Mutating a minibinder against a Bacteroidota response regulator receiver domain

Target, a response regulator receiver domain-containing protein from Bacteroidota: MKKIYVVEDDQGIREVLEVFLGLENFEVQSFASVSEFKKRDTASHPDLYLFDVRLPDGSGTDLCQHVKSIRGSKSIPVIMMSAHASVQDISLRCSPDDIIPKPFDIVVLLERIRAVLKT

Starting binder, a 92-residue minibinder: MKKKFKKIEFFSREEYPDLDDLPPDIRKEVLDTMREIILEGKGEGVEFFRNENFTISVAPLGKEGNRSYYFFVVRYKGEKYVVDAVAEEEEQ

Folding the sequences together gives this model.
């Protein structure tokens, strides 16, 4: 069972991601903020990171840079969710494996998740 | 733009408690709210709704012909109710 770490401040999005992806046989752990994510158990690594760009206490692009800099985590794919930032702006700040616009179709997100995990 | 629908059907996911387990007044309110979300064209992205009794999260599952599909997560007193919806649009 593949593990996904989600950082997203919107409770509705977190709930949908946890339930929908859980029904699709992913183990999902979600965090509402940068600080909550940084308190995570770093002895475990997920198979994929899913970050919102805009967070109440920072930017998901900083999280993307952070996890890409960690030994043991740098090869783990990162998908960014973005409401406002262009693909170009995000790519200048970090190197995510995919960027999905908000609002998003959850089935499209699932397809994108499966695609990056197959590479 | 509001769309006219022939019918809207709701199906509880078997992995979660059935909507029929809700108190009757809560179940009616939940069903009415999910229907309203669809009728007002809101479930085209992931959205979150809250009132004094429950919360509802909705996500679109796509379209097939004149049918639109939705995924709802309802939270009531700590329990989750997971519902698929199928809305058939009227053809013009």
């Amino acid at each position: 069972m593949k593990k996904i770490y989600v950082v997203e401040d919107d409770q509705g999005i977190r709930e949908v991601l946890e339930v929908f992806l859980g029904l699709e046989n992913f183990e999902v752990q979600s965090f509402a903020s940068v600080s909550e994510f940084k308190k995570r158990d770093t002895a475990s690594h997920p198979d994929l990171y899913l970050f919102d760009v805009r967070l109440p206490d920072g930017s998901g692009t900083d999280l993307c840079q952070h996890v890409k800099s960690i030994r043991g985590s740098k090869s783990i794919p990162v998908i960014m969710m973005s409401a406002h930032a262009s693909v170009q702006d995000i790519s200048l700040r970090c190197s995510p494996d995919d960027i999905i616009p908000k609002p998003f179709d959850i089935v499209v997100l699932l397809e994108r998740i499966r695609a990056v995990l197959k590479t | 733009m509001k769309k006219k629908f022939k019918k809207i059907e709701f199906f509880s996911r078997e992995e979660y408690p059935d909507l029929d387990d809700l108190p009757p007044d809560i179940r009616k309110e939940v069903l009415d709210t999910m229907r309203e979300i669809i009728l007002e064209g809101k479930g085209e992205g992931v959205e979150f709704f809250r009132n004094e009794n429950f919360t509802i999260s909705v996500a679109p599952l796509g379209k097939e012909g004149n049918r639109s599909y939705y995924f709802f997560v309802v939270r009531y007193k700590g329990e989750k109710y997971v519902v698929d919806a199928v809305a058939e649009e009227e053809e013009q």

The site on the target is largely hydrophobic. Its helices supply Ile13, Val16, Val19, Phe20, Leu23, Ile106 and Val107, along with Gly12 and the polar Gln11 and Glu15, while a loop adds Pro103, Phe104 and Asp105. The binder meets this surface with several β-strands and nearby loops. All structures and outcomes here come from computer prediction rather than measurement, so real binding may differ.

Each variant is built on and compared with the parent sequence, meaning the best design so far. Mutations are always in the binder and are carried forward only when they improve on the parent sequence.

Problem: What does p.Leu61Ile, in strand 3, do?

Solution: Predicted affinity is about the same. Leu61 rests against target Phe20, whereas isoleucine only grazes target Phe20, Ile106 and Val107. Close packing between this position and Phe20 appears dispensable.

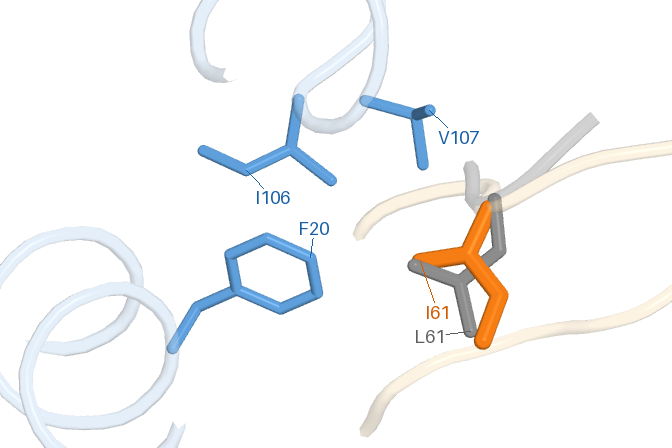
The p.Leu61Ile mutation, with the old side chain in gray, the new one in orange, and target Phe20, Ile106 and Val107 in blue. Here and below, any dashes link polar atoms that lie close in one sampled model; the text counts only contacts that most of the models share.

Problem: How does the binder fare with p.Ala59Ile in strand 3 and p.Val73Leu in strand 4?

Solution: The pair is expected to hurt badly. In the parent sequence, Ala59 sits against target Ile106 and Val73 against target Val19, but the variant cannot be placed reliably on the target. The larger side chains may not fit between sheet and helices, though neither can be blamed alone.

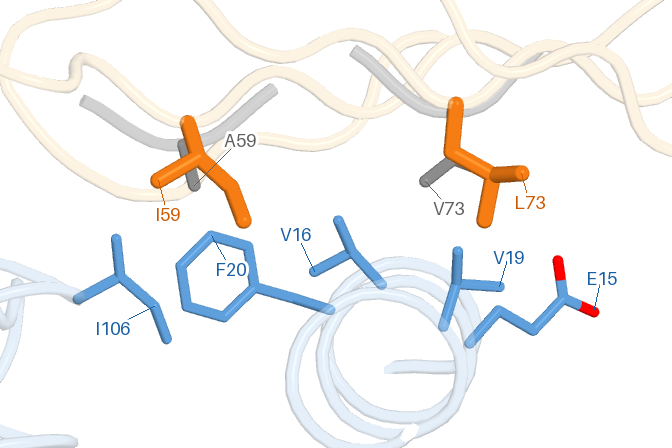
The p.Ala59Ile and p.Val73Leu mutations with target Glu15, Val16, Val19, Phe20 and Ile106.

Problem: What follows from p.Thr55Ser in strand 3?

Solution: Little change in binding is expected. Threonine and serine both just brush target Glu15, so the lost methyl group probably contributes little.

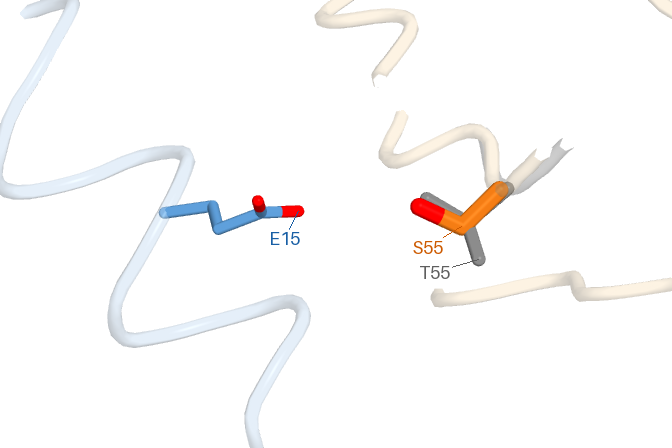
The p.Thr55Ser mutation with target Glu15.

Problem: How does p.Arg75Tyr, in strand 4, affect the design?

Solution: Predicted affinity is lower. Arg75 forms a salt bridge with target Glu15, while the uncharged tyrosine finds no lasting contact. This acidic part of the site seems to favor a positive partner.

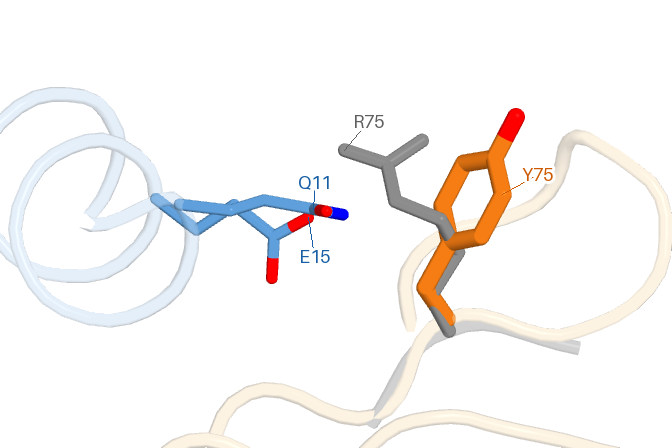
The p.Arg75Tyr mutation with target Gln11 and Glu15.

Problem: What happens with p.Pro60His in strand 3?

Solution: It is expected neither to help nor to hurt. Pro60 lies at the fringe of target Asp105 and Ile106, and histidine makes no consistent contact, so little is given up.

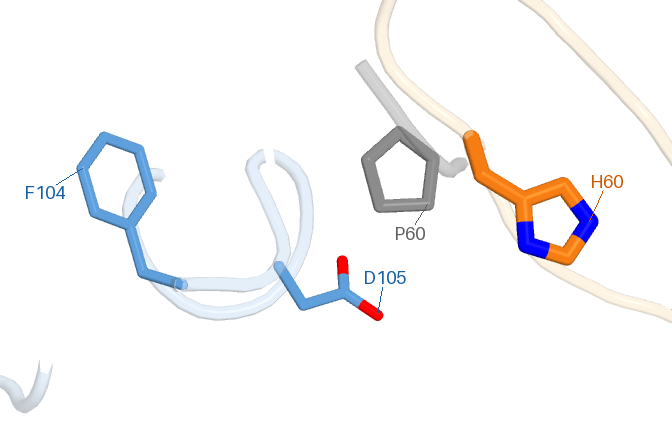
The p.Pro60His mutation with target Phe104 and Asp105.

Problem: What is the effect of p.Phe48Met in strand 2?

Solution: This mutation is expected to help, and it joins the parent sequence. Methionine lies against target Gln11 and Gly12, just as phenylalanine does, so the contacts alone do not explain the gain. A flexible chain may fit better than a rigid ring over the helix backbone that glycine leaves exposed.

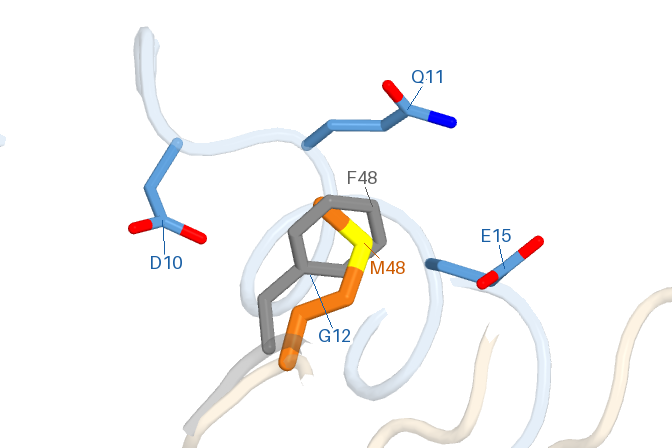
The p.Phe48Met mutation with target Asp10, Gln11, Gly12 and Glu15.

Problem: How does a variant with p.Phe71Ile, in strand 4, compare?

Solution: Its predicted affinity is lower. The Phe71 ring covers target Val19, Phe20 and Leu23, which the shorter isoleucine hardly reaches. Binder Arg13 now meets target Leu23, and binder Ser57 loses its hydrogen bond to target Glu15. Poorer coverage of the hydrophobic patch is the likely cost.

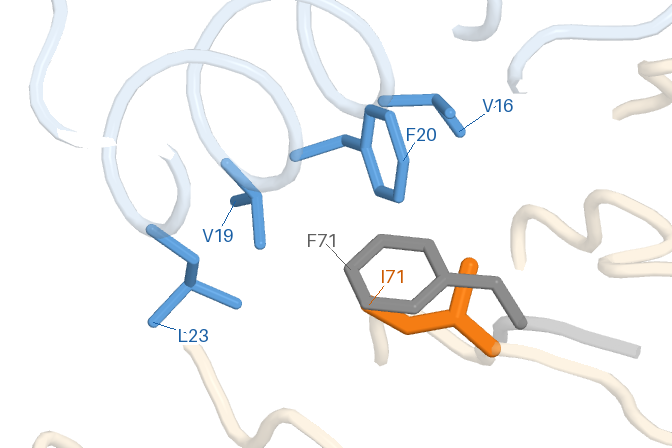
The p.Phe71Ile mutation with target Val16, Val19, Phe20 and Leu23.

Problem: What comes of combining p.Ser57Asp in strand 3 with p.Arg75Lys in strand 4?

Solution: Together they are expected to hurt. Asp57 lies against target Gly12 and Val16 but lacks serine's hydrogen bond to target Glu15. Lys75 keeps the salt bridge to that glutamate and binder Lys80 adds another, while binder Met48 slips off target Gln11. A carboxylate near both a hydrophobic and an acidic residue may be unfavorable, but the two mutations cannot be separated.

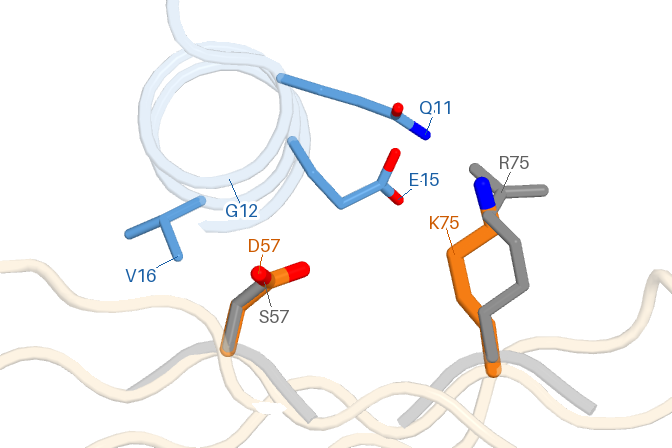
The p.Ser57Asp and p.Arg75Lys mutations with target Gln11, Gly12, Glu15 and Val16.

Problem: What does p.Phe71Met do in strand 4?

Solution: It lowers predicted affinity. Methionine holds on to target Val19 and Phe20 but not Leu23, which also loses binder Tyr16 while gaining binder Arg13. Binder Val73 shifts from target Glu15 toward target Val16, and that glutamate loses its hydrogen bond from binder Ser57 while packing against binder Arg75. As with isoleucine, hydrophobicity seems insufficient without the ring's breadth.

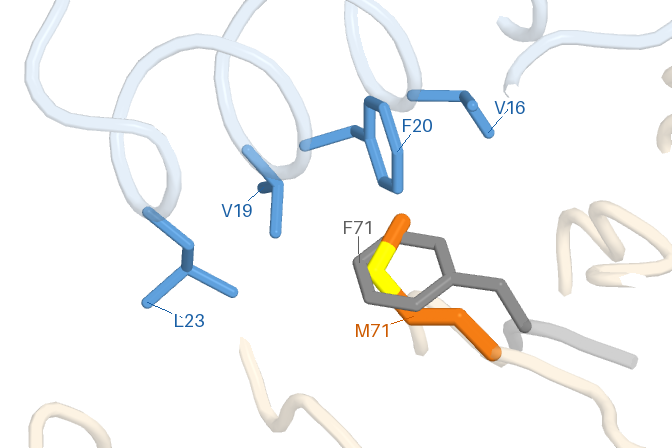
The p.Phe71Met mutation with target Val16, Val19, Phe20 and Leu23.

Problem: How does the design respond to p.Arg50Glu in strand 2?

Solution: Predicted affinity holds steady. Arg50 hydrogen-bonds to target Gln11 in the starting design but only skims it in the current parent sequence. Glutamate has no stable contact, and binder Ala59 eases away from target Ile106. Charge at position 50 appears to matter little.

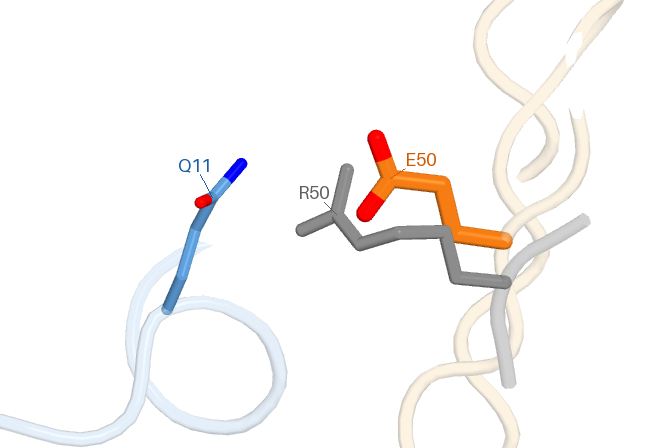
The p.Arg50Glu mutation with target Gln11.

Problem: What about p.Arg13Ala in a loop together with p.Gly62Tyr in strand 3?

Solution: The combination is expected to hurt. Alanine gives up the light touch of Arg13 on target Leu23, and position 62 trades a glancing contact with target Asp105 for one with target Val107. Such faint contacts do not explain the loss or show which mutation causes it.

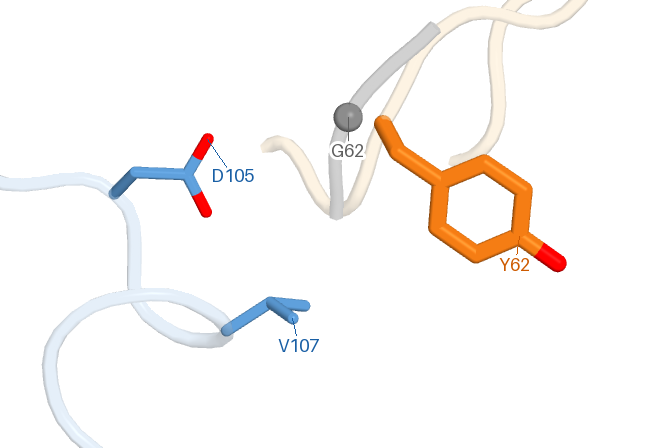
The p.Gly62Tyr mutation with target Asp105 and Val107.

Problem: What is the effect of the loop mutation p.Val46Ile?

Solution: Predicted affinity is much higher, and this variant becomes the parent sequence. Valine nestles against target Ile13 and Val16, and isoleucine keeps both while also engaging target Phe104. Binder Pro60 gains a hydrogen bond between its backbone and that of target Ile106, and binder Phe71 reaches target Val16. The extra carbon plausibly fills a hydrophobic hollow and helps seat the sheet.

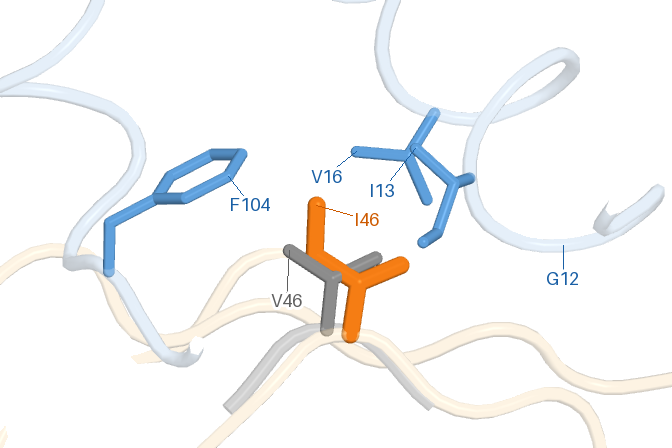
The p.Val46Ile mutation with target Gly12, Ile13, Val16 and Phe104.

Problem: How does p.Leu61Tyr, in strand 3, fare?

Solution: No real change in affinity is predicted. Tyrosine keeps leucine's contacts with target Phe20 and Ile106 but drops Val107, while binder Ile46 and Phe71 both pick up target Ile106. The position seems to accept a ring without profiting from it.

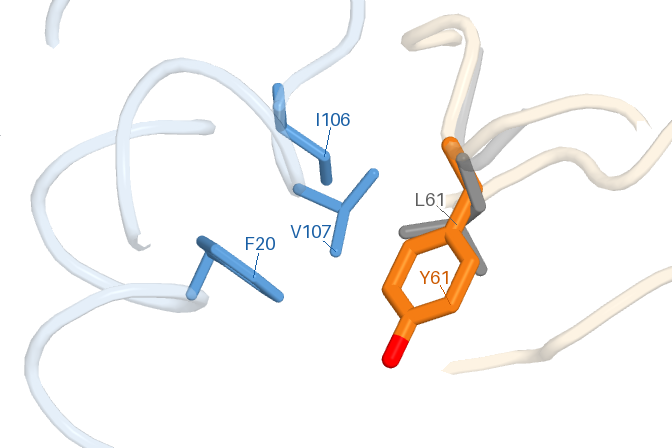
The p.Leu61Tyr mutation with target Phe20, Ile106 and Val107.

Problem: What happens with p.Lys80Ile in strand 5?

Solution: Predicted affinity stays about level. Lysine only grazes target Val19, and isoleucine is similarly loose against target Glu15 and Val19, suggesting a peripheral position. Binder Ser57 loses its hydrogen bond to target Glu15 at no evident cost.

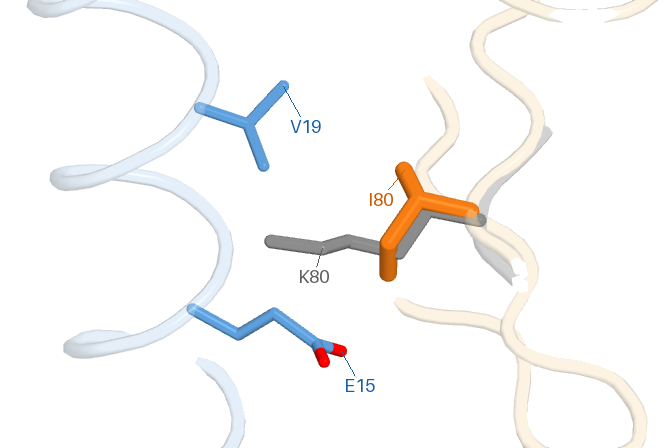
The p.Lys80Ile mutation with target Glu15 and Val19.

Problem: What results from p.Gly45Glu in a loop plus p.Leu61Met in strand 3?

Solution: The pair is expected to help, and both enter the parent sequence. Glu45 leans on target Pro103, which glycine scarcely reaches. Met61 retains target Ile106 and Val107 but leaves Phe20, and binder Phe71 gains target Ile106. Glutamate's methylene groups may offer the proline ring a useful surface, though neither mutation can be credited alone.

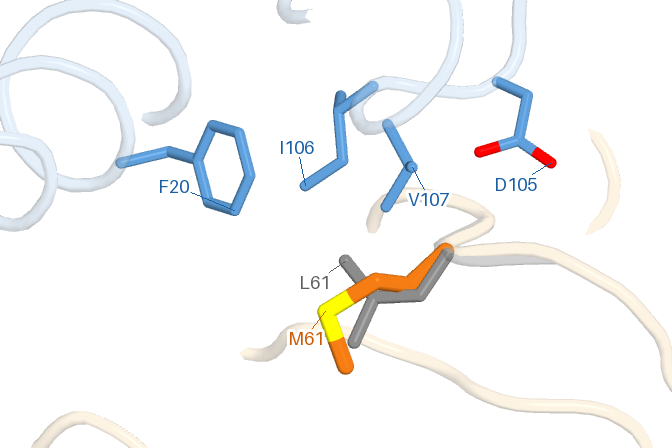
The p.Leu61Met mutation with target Phe20, Asp105, Ile106 and Val107.

Problem: What does p.Pro60Tyr do in strand 3?

Solution: Predicted affinity falls. Tyrosine preserves the backbone hydrogen bond with target Ile106 and adds contact with target Asp105, but binder Ala59 lifts off target Val16. The bulky ring may shift the strand. Histidine is tolerated here in an earlier parent sequence, so proline itself need not be essential.

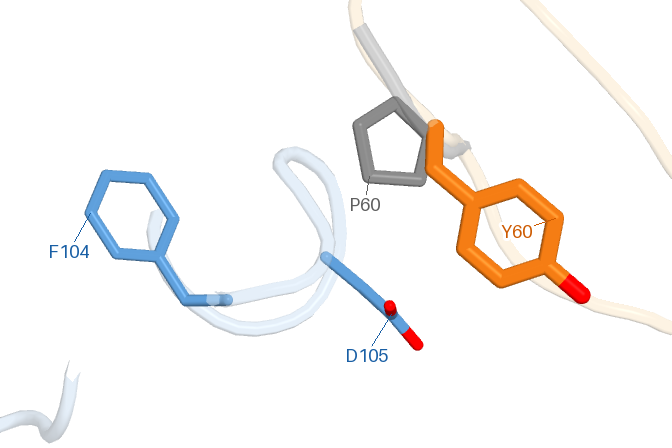
The p.Pro60Tyr mutation with target Phe104 and Asp105.

Problem: How does p.Val73Arg, in strand 4, compare with the parent sequence?

Solution: It is expected to hurt severely. Like valine, arginine contacts target Glu15 and Val19, and it even forms a salt bridge with the glutamate. However, binder Ser57 loses its hydrogen bond to that residue, and binder Ala59 loses target Val16. Crowding is a plausible cause, consistent with the earlier variant containing Leu73.

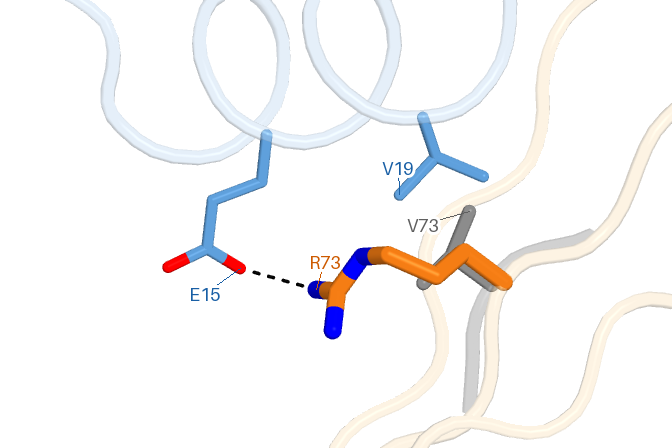
The p.Val73Arg mutation with target Glu15 and Val19.

Problem: What follows from p.Ser57Val in strand 3?

Solution: Predicted affinity is essentially unchanged. Valine exchanges serine's hydrogen bond to target Glu15 for nonpolar contact with target Gly12 and Val16, apparently an even trade.

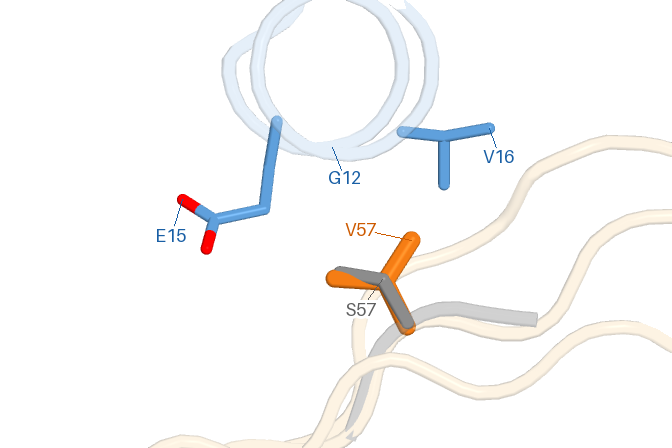
The p.Ser57Val mutation with target Gly12, Glu15 and Val16.

The best design overall carries p.Gly45Glu, p.Val46Ile, p.Phe48Met and p.Leu61Met. Its predicted affinity is much higher than that of the starting binder, and its interface is modelled with confidence.

Final binder: MKKKFKKIEFFSREEYPDLDDLPPDIRKEVLDTMREIILEGKGEEIEMFRNENFTISVAPMGKEGNRSYYFFVVRYKGEKYVVDAVAEEEEQ

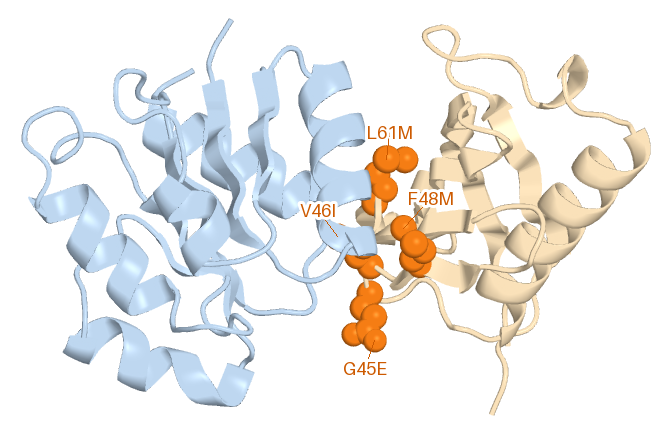
The whole final complex, with the target in pale blue, the binder in pale orange, and side chains that differ from the start as orange spheres.

The predictions favor a binder that covers this target's hydrophobic face with well-fitted side chains. Isoleucine at binder position 46 gives the largest gain and ends up against target Ile13, Val16, Phe104 and Ile106. Phenylalanine at 71 spans target Val16, Val19, Phe20, Leu23 and Ile106, and neither isoleucine nor methionine matches it. Methionine is preferred to phenylalanine at 48, over target Gln11 and Gly12. Position 61 accepts several large hydrophobic residues, and Met61 is favored in combination with Glu45.

Among polar contacts, the predictions favor keeping binder Arg75 paired with target Glu15, and the best design also ties the backbone of binder Pro60 and Gly62 to target Ile106 and Asp105, respectively. Binder position 57 takes either serine or valine, and positions 50, 55 and 80 tolerate the changes tried.

The main thing to avoid appears to be added bulk where the sheet meets the helices, since both of the worst variants enlarge binder Val73, one of them along with Ala59. Tyrosine at binder position 60 or 75 is also disfavored, as are Asp57 with Lys75 and Ala13 with Tyr62. On this target, an added salt bridge is not expected to make up for a side chain that fits poorly.